# Editing a minibinder against a PUB domain-containing protein

The target is a PUB domain-containing protein from Chlamydomonadales.

Target sequence: MGYGGYVSAKLPPAKPSEVEAAVQAVKSMEAVEMIHKLVYNCAVQPKEDKYRKVRLANPKVKAILGDTPGAVDAMTALGWSLEEADGEPVLVVPAGKFLNMQQVRVVEAARDKLAKELKDAQRHNNASSLLA

Starting binder: SLEEREIKEVEELMKNVGKDDKYQFSFFIDAIRNGKELEAVKKFLLDEYRYFLKTDGGDEDRRRIYEILIRLFKRKIREQQ

Every structure and binding outcome here is computed, not measured.

Round 1. Against the starting design, which is the first template, Asp20Pro, Gln24Glu and Glu48Arg are predicted to leave a far poorer binder. In the template, binder Asp20 hydrogen-bonds to target Tyr40, while binder Gln24 and Glu48 bond to the target backbone at Ala43 and Met101, respectively. The variant has no reliable bound position. Proline may distort helix 2 and the charge changes may upset these bonds, but the effects cannot be separated.

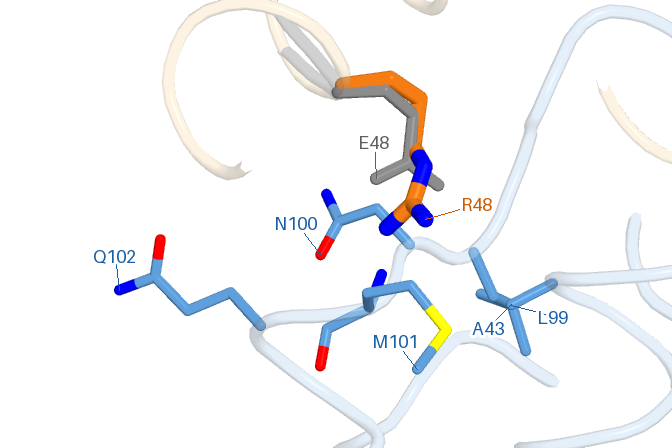
Glu48Arg is overlaid on the earlier pose near target Asn100 and Met101, with the old side chain gray, the new one orange and target residues blue. Throughout, dashed lines are the polar contacts of just the one model drawn; some don't hold up in repeat predictions, and the text doesn't count them.

Round 2. The Asp20Val, Gln24Phe and Val41Ile variant is predicted to show much weaker binding than the template. Its placement is uncertain, but valine and phenylalanine side chains cannot replace the hydrogen bonds to target Tyr40 and Ala43. Isoleucine also adds bulk where binder Val41 rests against target Phe98, so lost polarity and crowding are both plausible causes.

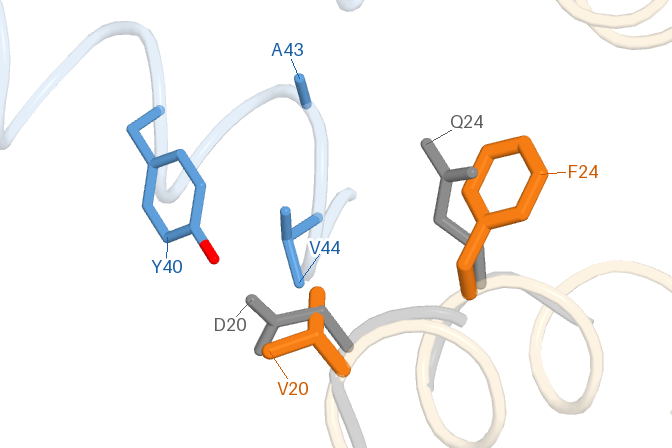
Asp20Val and Gln24Phe are overlaid on the earlier pose beside target Tyr40, Ala43 and Val44.

Round 3. The predicted outcome for Phe27Leu, Glu48Ser and Tyr51Gln, compared with the template, is a large loss. Binder Phe27 ordinarily covers target Pro46 and Phe98, while binder Glu48 and Tyr51 together lie against target Asn100, Met101, Gln102 and Arg105. All three replacements are smaller, which may strip away packing, and no dependable complex emerges.

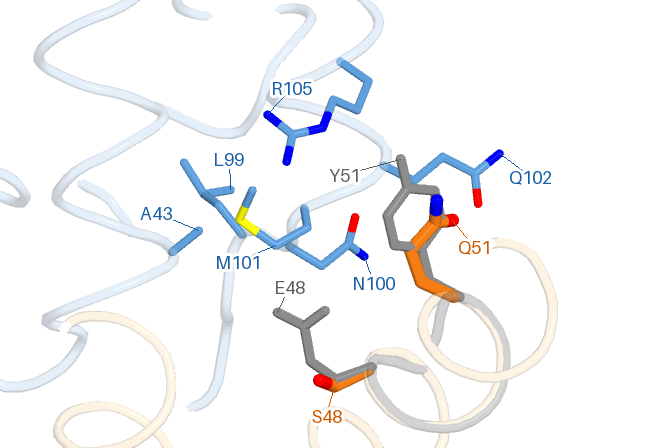
Glu48Ser and Tyr51Gln are overlaid on the earlier pose near target Asn100, Met101, Gln102 and Arg105.

Round 4. The Lys74Glu variant is modelled to bind more tightly than the template. Binder position 74 lies in helix 4, and neither side chain keeps in contact with the target, so contacts do not explain the gain. The charge reversal might act through overall electrostatics or the binder's own fold. This variant becomes the template.

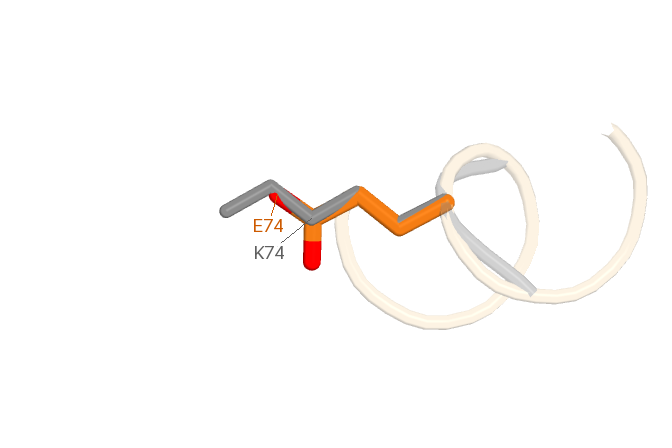
Lys74Glu is shown with the old binder laid onto the new pose and no target residue close enough to draw.

Round 5. Together, Tyr23Ser, Phe44Tyr and Glu48Asp severely compromise predicted affinity relative to the template. Binder Tyr23 only grazes target Val44, whereas binder Phe44 nestles among target Pro46, Phe98 and Asn100, and binder Glu48 bonds to the backbone of target Met101. The variant cannot be placed reliably. The added hydroxyl and the shortened acid are both suspects.

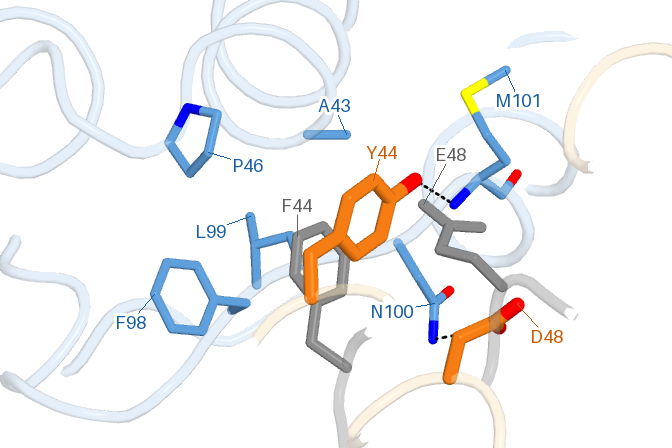
Phe44Tyr and Glu48Asp appear with target Pro46, Phe98, Asn100 and Met101.

Round 6. Judged against the template, Asp30Met, Phe44Tyr and Glu48Lys confer greatly diminished predicted binding. Methionine cannot keep the salt bridge from binder Asp30 to target Lys47, and lysine at binder position 48 lacks glutamate's hydrogen-bond acceptors. With the tyrosine also present and the bound arrangement uncertain, no single edit can be blamed.

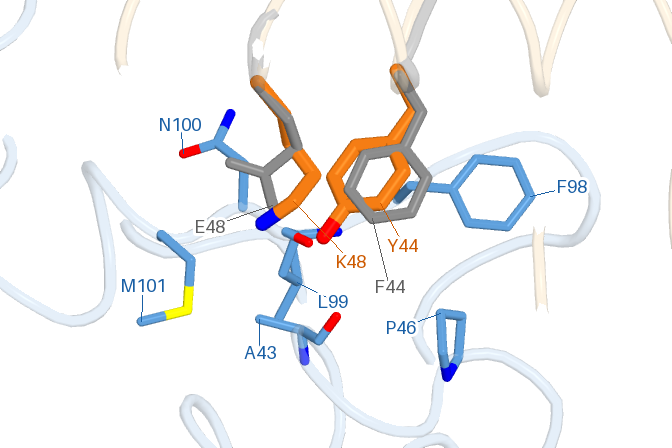
Phe44Tyr and Glu48Lys are overlaid on the earlier pose near target Pro46, Phe98, Asn100 and Met101.

Round 7. Phe44Tyr alone is predicted to leave a far poorer binder than the template. The tyrosine, in helix 3, still meets target Phe98 and Asn100 and gains a hydrogen bond to the backbone of target Ala43. However, it gives up packing against target Pro46, and binder Phe27 loses contact with target Lys47. Accommodating the hydroxyl probably shifts the ring, at a cost the new bond does not repay.

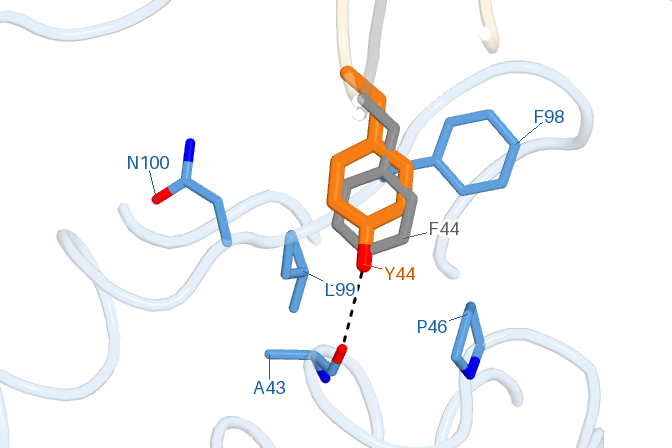
Phe44Tyr is shown among target Ala43, Pro46, Phe98 and Asn100.

Round 8. The Glu37Val variant is expected to bind much more weakly than the template. Binder Glu37 sits in the loop between helices 2 and 3 and only brushes target Ala95, Gly96 and Phe98, yet the variant has no trustworthy placement. Such light contacts explain little. In the starting design, though, this glutamate hydrogen-bonds to the backbone of target Gly96, suggesting that a flexible polar residue suits this edge.

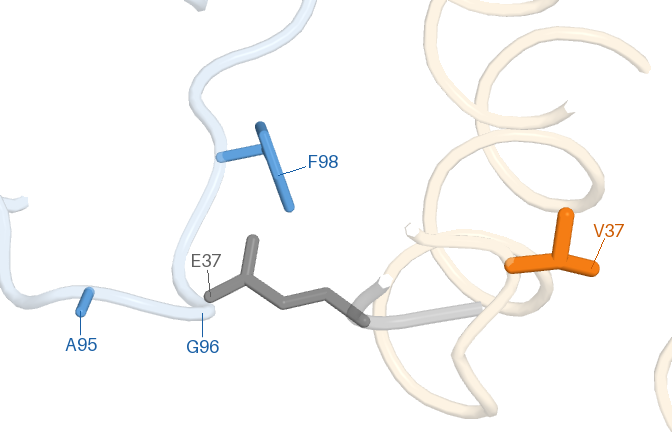
Glu37Val is overlaid on the earlier pose beside target Ala95, Gly96 and Phe98.

Round 9. For Phe27Ile, the computed outcome against the template is a large loss. Binder Phe27 extends from helix 2 across target Pro46, Lys47 and Phe98, and with isoleucine the complex becomes uncertain. Hydrophobicity alone seems insufficient: a short, branched side chain probably cannot match the flat face that an aromatic ring offers to proline and phenylalanine.

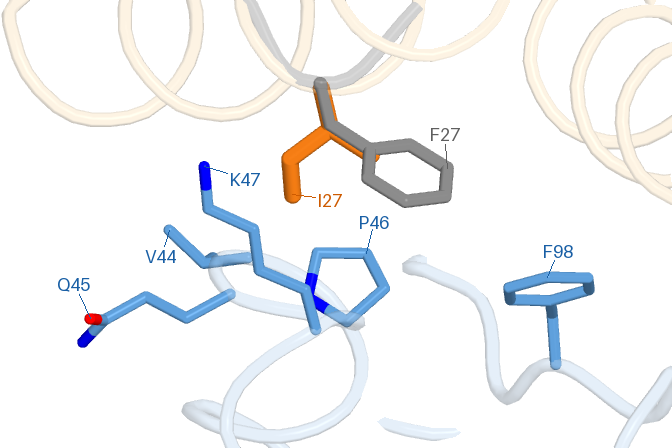
Phe27Ile is overlaid on the earlier pose next to target Pro46, Lys47 and Phe98.

Round 10. The Phe44Glu variant is predicted to bind far less tightly than the template. It removes the ring that lies against target Pro46, Phe98 and Asn100, and no convincing bound model results. A carboxylate in this largely nonpolar spot would likely lose packing and be costly to withdraw from water.

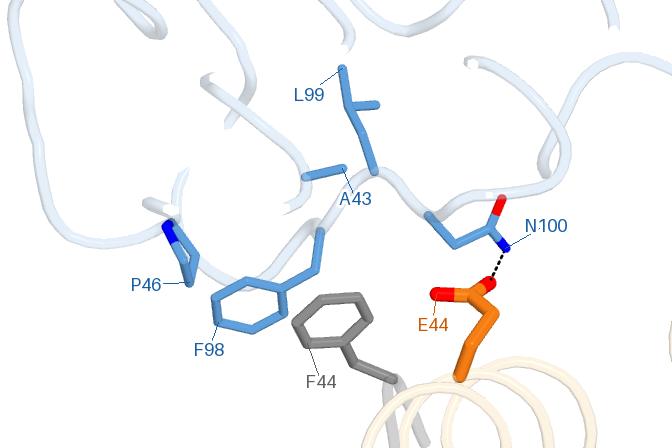
Phe44Glu appears with target Pro46, Phe98 and Asn100.

Round 11. Together, Asp20Glu, Lys36Glu and Asp47Glu boost predicted affinity over the template. Binder Glu20 preserves the hydrogen bond to target Tyr40 and the packing against target Tyr40 and Val44. Binder loop position 36 has no lasting target contact before or after. Binder Asp47 only skims target Asn100, whereas the longer Glu47 hydrogen-bonds to it. That extra reach is a plausible explanation, although the edit is not tested alone. All three edits join Lys74Glu in the template.

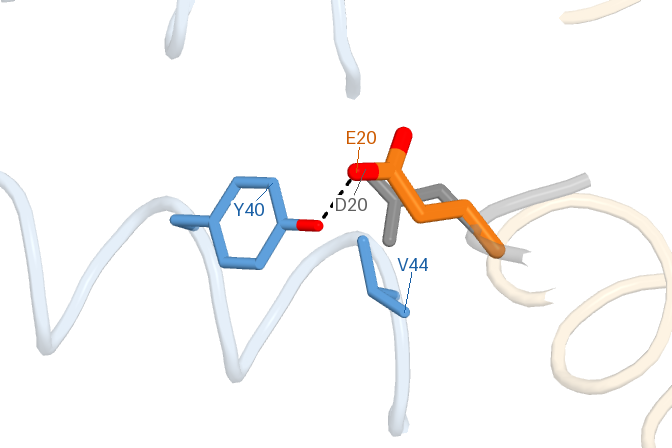
Asp20Glu is shown beside target Tyr40 and Val44.

Round 12. Judged against the new template, Phe44Asn confers sharply diminished binding in the prediction. Asparagine is neutral, but probably too small and polar to fill the space among target Pro46, Phe98 and Asn100, and the binder's position is unresolved. Taken with tyrosine and glutamate, this suggests that binder position 44 needs a ring without a polar tip.

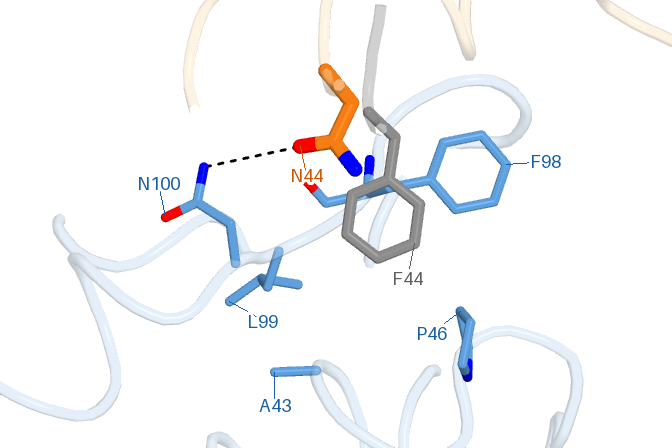
Phe44Asn is drawn with target Pro46, Phe98 and Asn100.

Round 13. Asp30Phe, Glu37Val and Tyr51Val are predicted to leave a much poorer binder than the template. They remove the charged partner of target Lys47, alter the loop beside target Gly96 and take away the ring lying on target Met101, Gln102 and Arg105. No reliable complex forms in the model. Glu37Val is damaging by itself in round 8, so the cost of the other two is unknown.

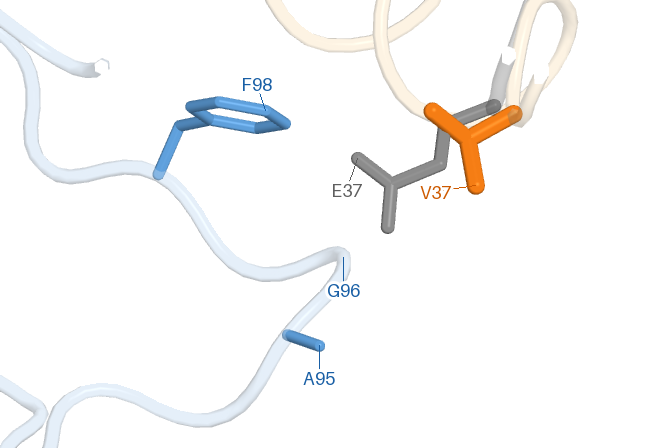
Glu37Val is overlaid on the earlier pose near target Ala95, Gly96 and Phe98.

Round 14. The Asp56Asn variant is expected to show binding on par with the template. This binder loop position makes no persistent target contact as either acid or amide, so its charge appears to matter little. The template keeps Asp56.

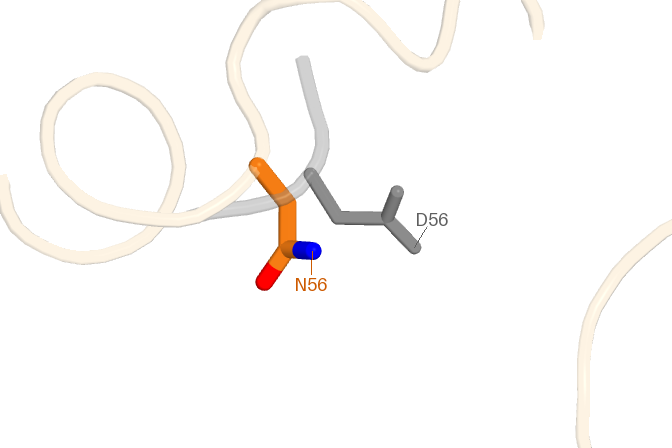
Asp56Asn is shown with no target residue near enough to draw.

Round 15. The predicted outcome for Glu48Asp, relative to the template, is a large loss. Binder Glu48 lies along target Asn100 and Met101 and hydrogen-bonds to the latter's backbone. Aspartate keeps the charge but is one methylene shorter, and the variant cannot be positioned with confidence. Reach therefore seems essential here, though aspartate's weaker preference for helices may contribute.

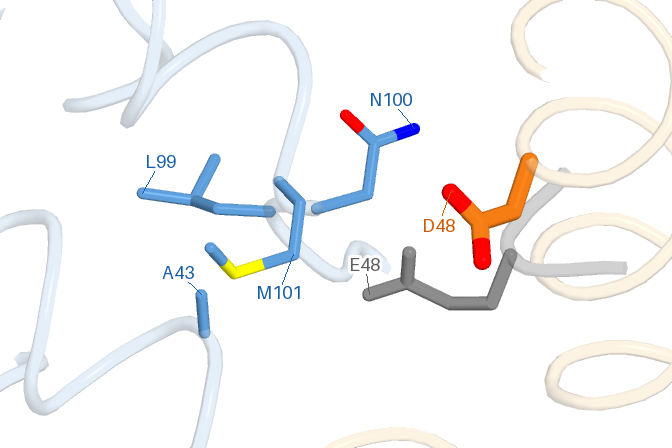
Glu48Asp appears beside target Leu99, Asn100 and Met101.

Round 16. The Phe27Ser, Val41Thr and Glu47Ser variant is modelled to bind far less tightly than the template. Binder Ser27 still meets target Pro46 but no longer reaches target Lys47 or Phe98, and binder Thr41 only grazes that phenylalanine. Binder Ser47 loses the hydrogen bond to target Asn100. The salt bridge from the unedited binder Asp30 to target Lys47 also disappears, suggesting that the loosening spreads beyond the edited positions.

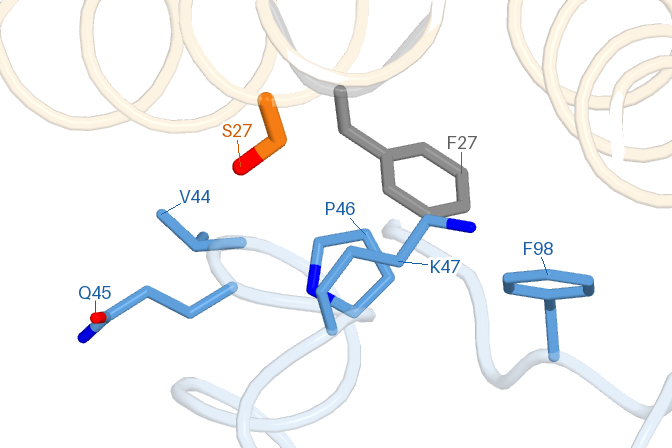
Phe27Ser is shown with target Pro46, Lys47 and Phe98.

Round 17. Phe25Ala boosts computed affinity over the template. Binder position 25 is in helix 2, but neither residue holds a contact with the target, so the interface offers no direct explanation. Removing the bulky ring might let the binder's helices settle differently. The edit is carried into the template.

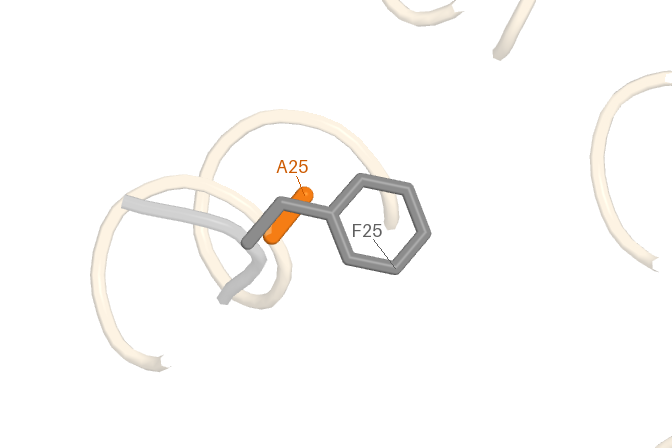
Phe25Ala is shown with no target residue within drawing distance.

Round 18. Judged against the template, Glu37Tyr confers greatly diminished predicted binding. Binder Glu37 lightly touches target Ala95, Gly96 and Phe98, while tyrosine retains only a glancing contact with Ala95. Since valine also fares badly, glutamate's charge or flexibility may be what matters, though these slight contacts do not account for so large a loss.

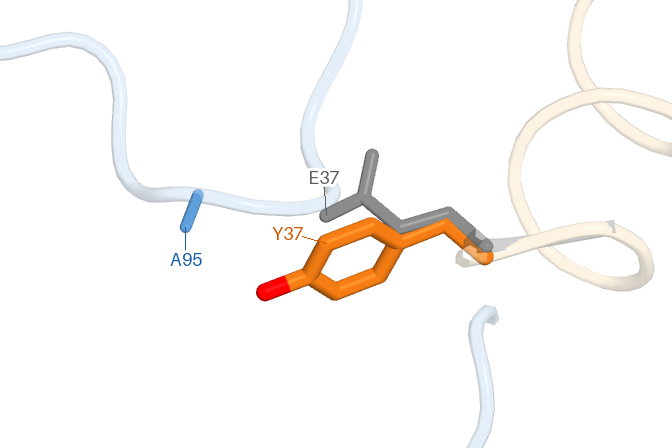
Glu37Tyr appears near target Ala95, with the old binder laid onto the new pose.

The best design overall is the template from round 17, carrying Asp20Glu, Phe25Ala, Lys36Glu, Asp47Glu and Lys74Glu. It is predicted to bind far better than the starting design, and its interface is modelled with confidence.

Final binder: SLEEREIKEVEELMKNVGKEDKYQASFFIDAIRNGEELEAVKKFLLEEYRYFLKTDGGDEDRRRIYEILIRLFERKIREQQ

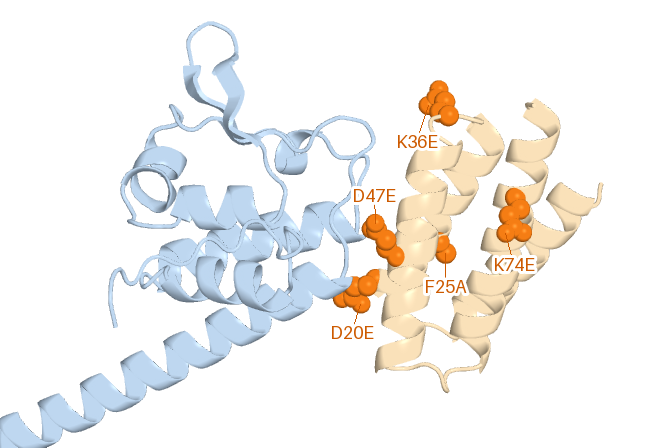
The whole final complex is shown with the target pale blue, the binder pale orange and the side chains that differ from the start as orange spheres.

The predictions favor a binder that covers target Pro46 and Phe98 with phenylalanines at binder positions 27 and 44. Beside them, the binder's small Ala40 and Val41 fit against target Gly96 and Phe98. Binder Tyr23 rests on target Val44, and binder Tyr51 on target Met101, Gln102 and Arg105, although none of these four supporting positions is tested alone.

Around that core, the favored design has polar side chains long enough to reach their partners. Binder Glu48 bonds to the backbone of target Met101, binder Glu47 to target Asn100, and binder Gln24 to the backbone of target Ala43. Either acid at binder position 20 serves target Tyr40, and binder Asp30 pairs with target Lys47.

The predictions argue against losing the ring at binder position 27, adding polarity at 44, shortening Glu48, or replacing the loop's Glu37 with valine or tyrosine. Even conservative edits at the interface can be costly, while positions outside it, such as binder 25 and 74, can improve predicted binding.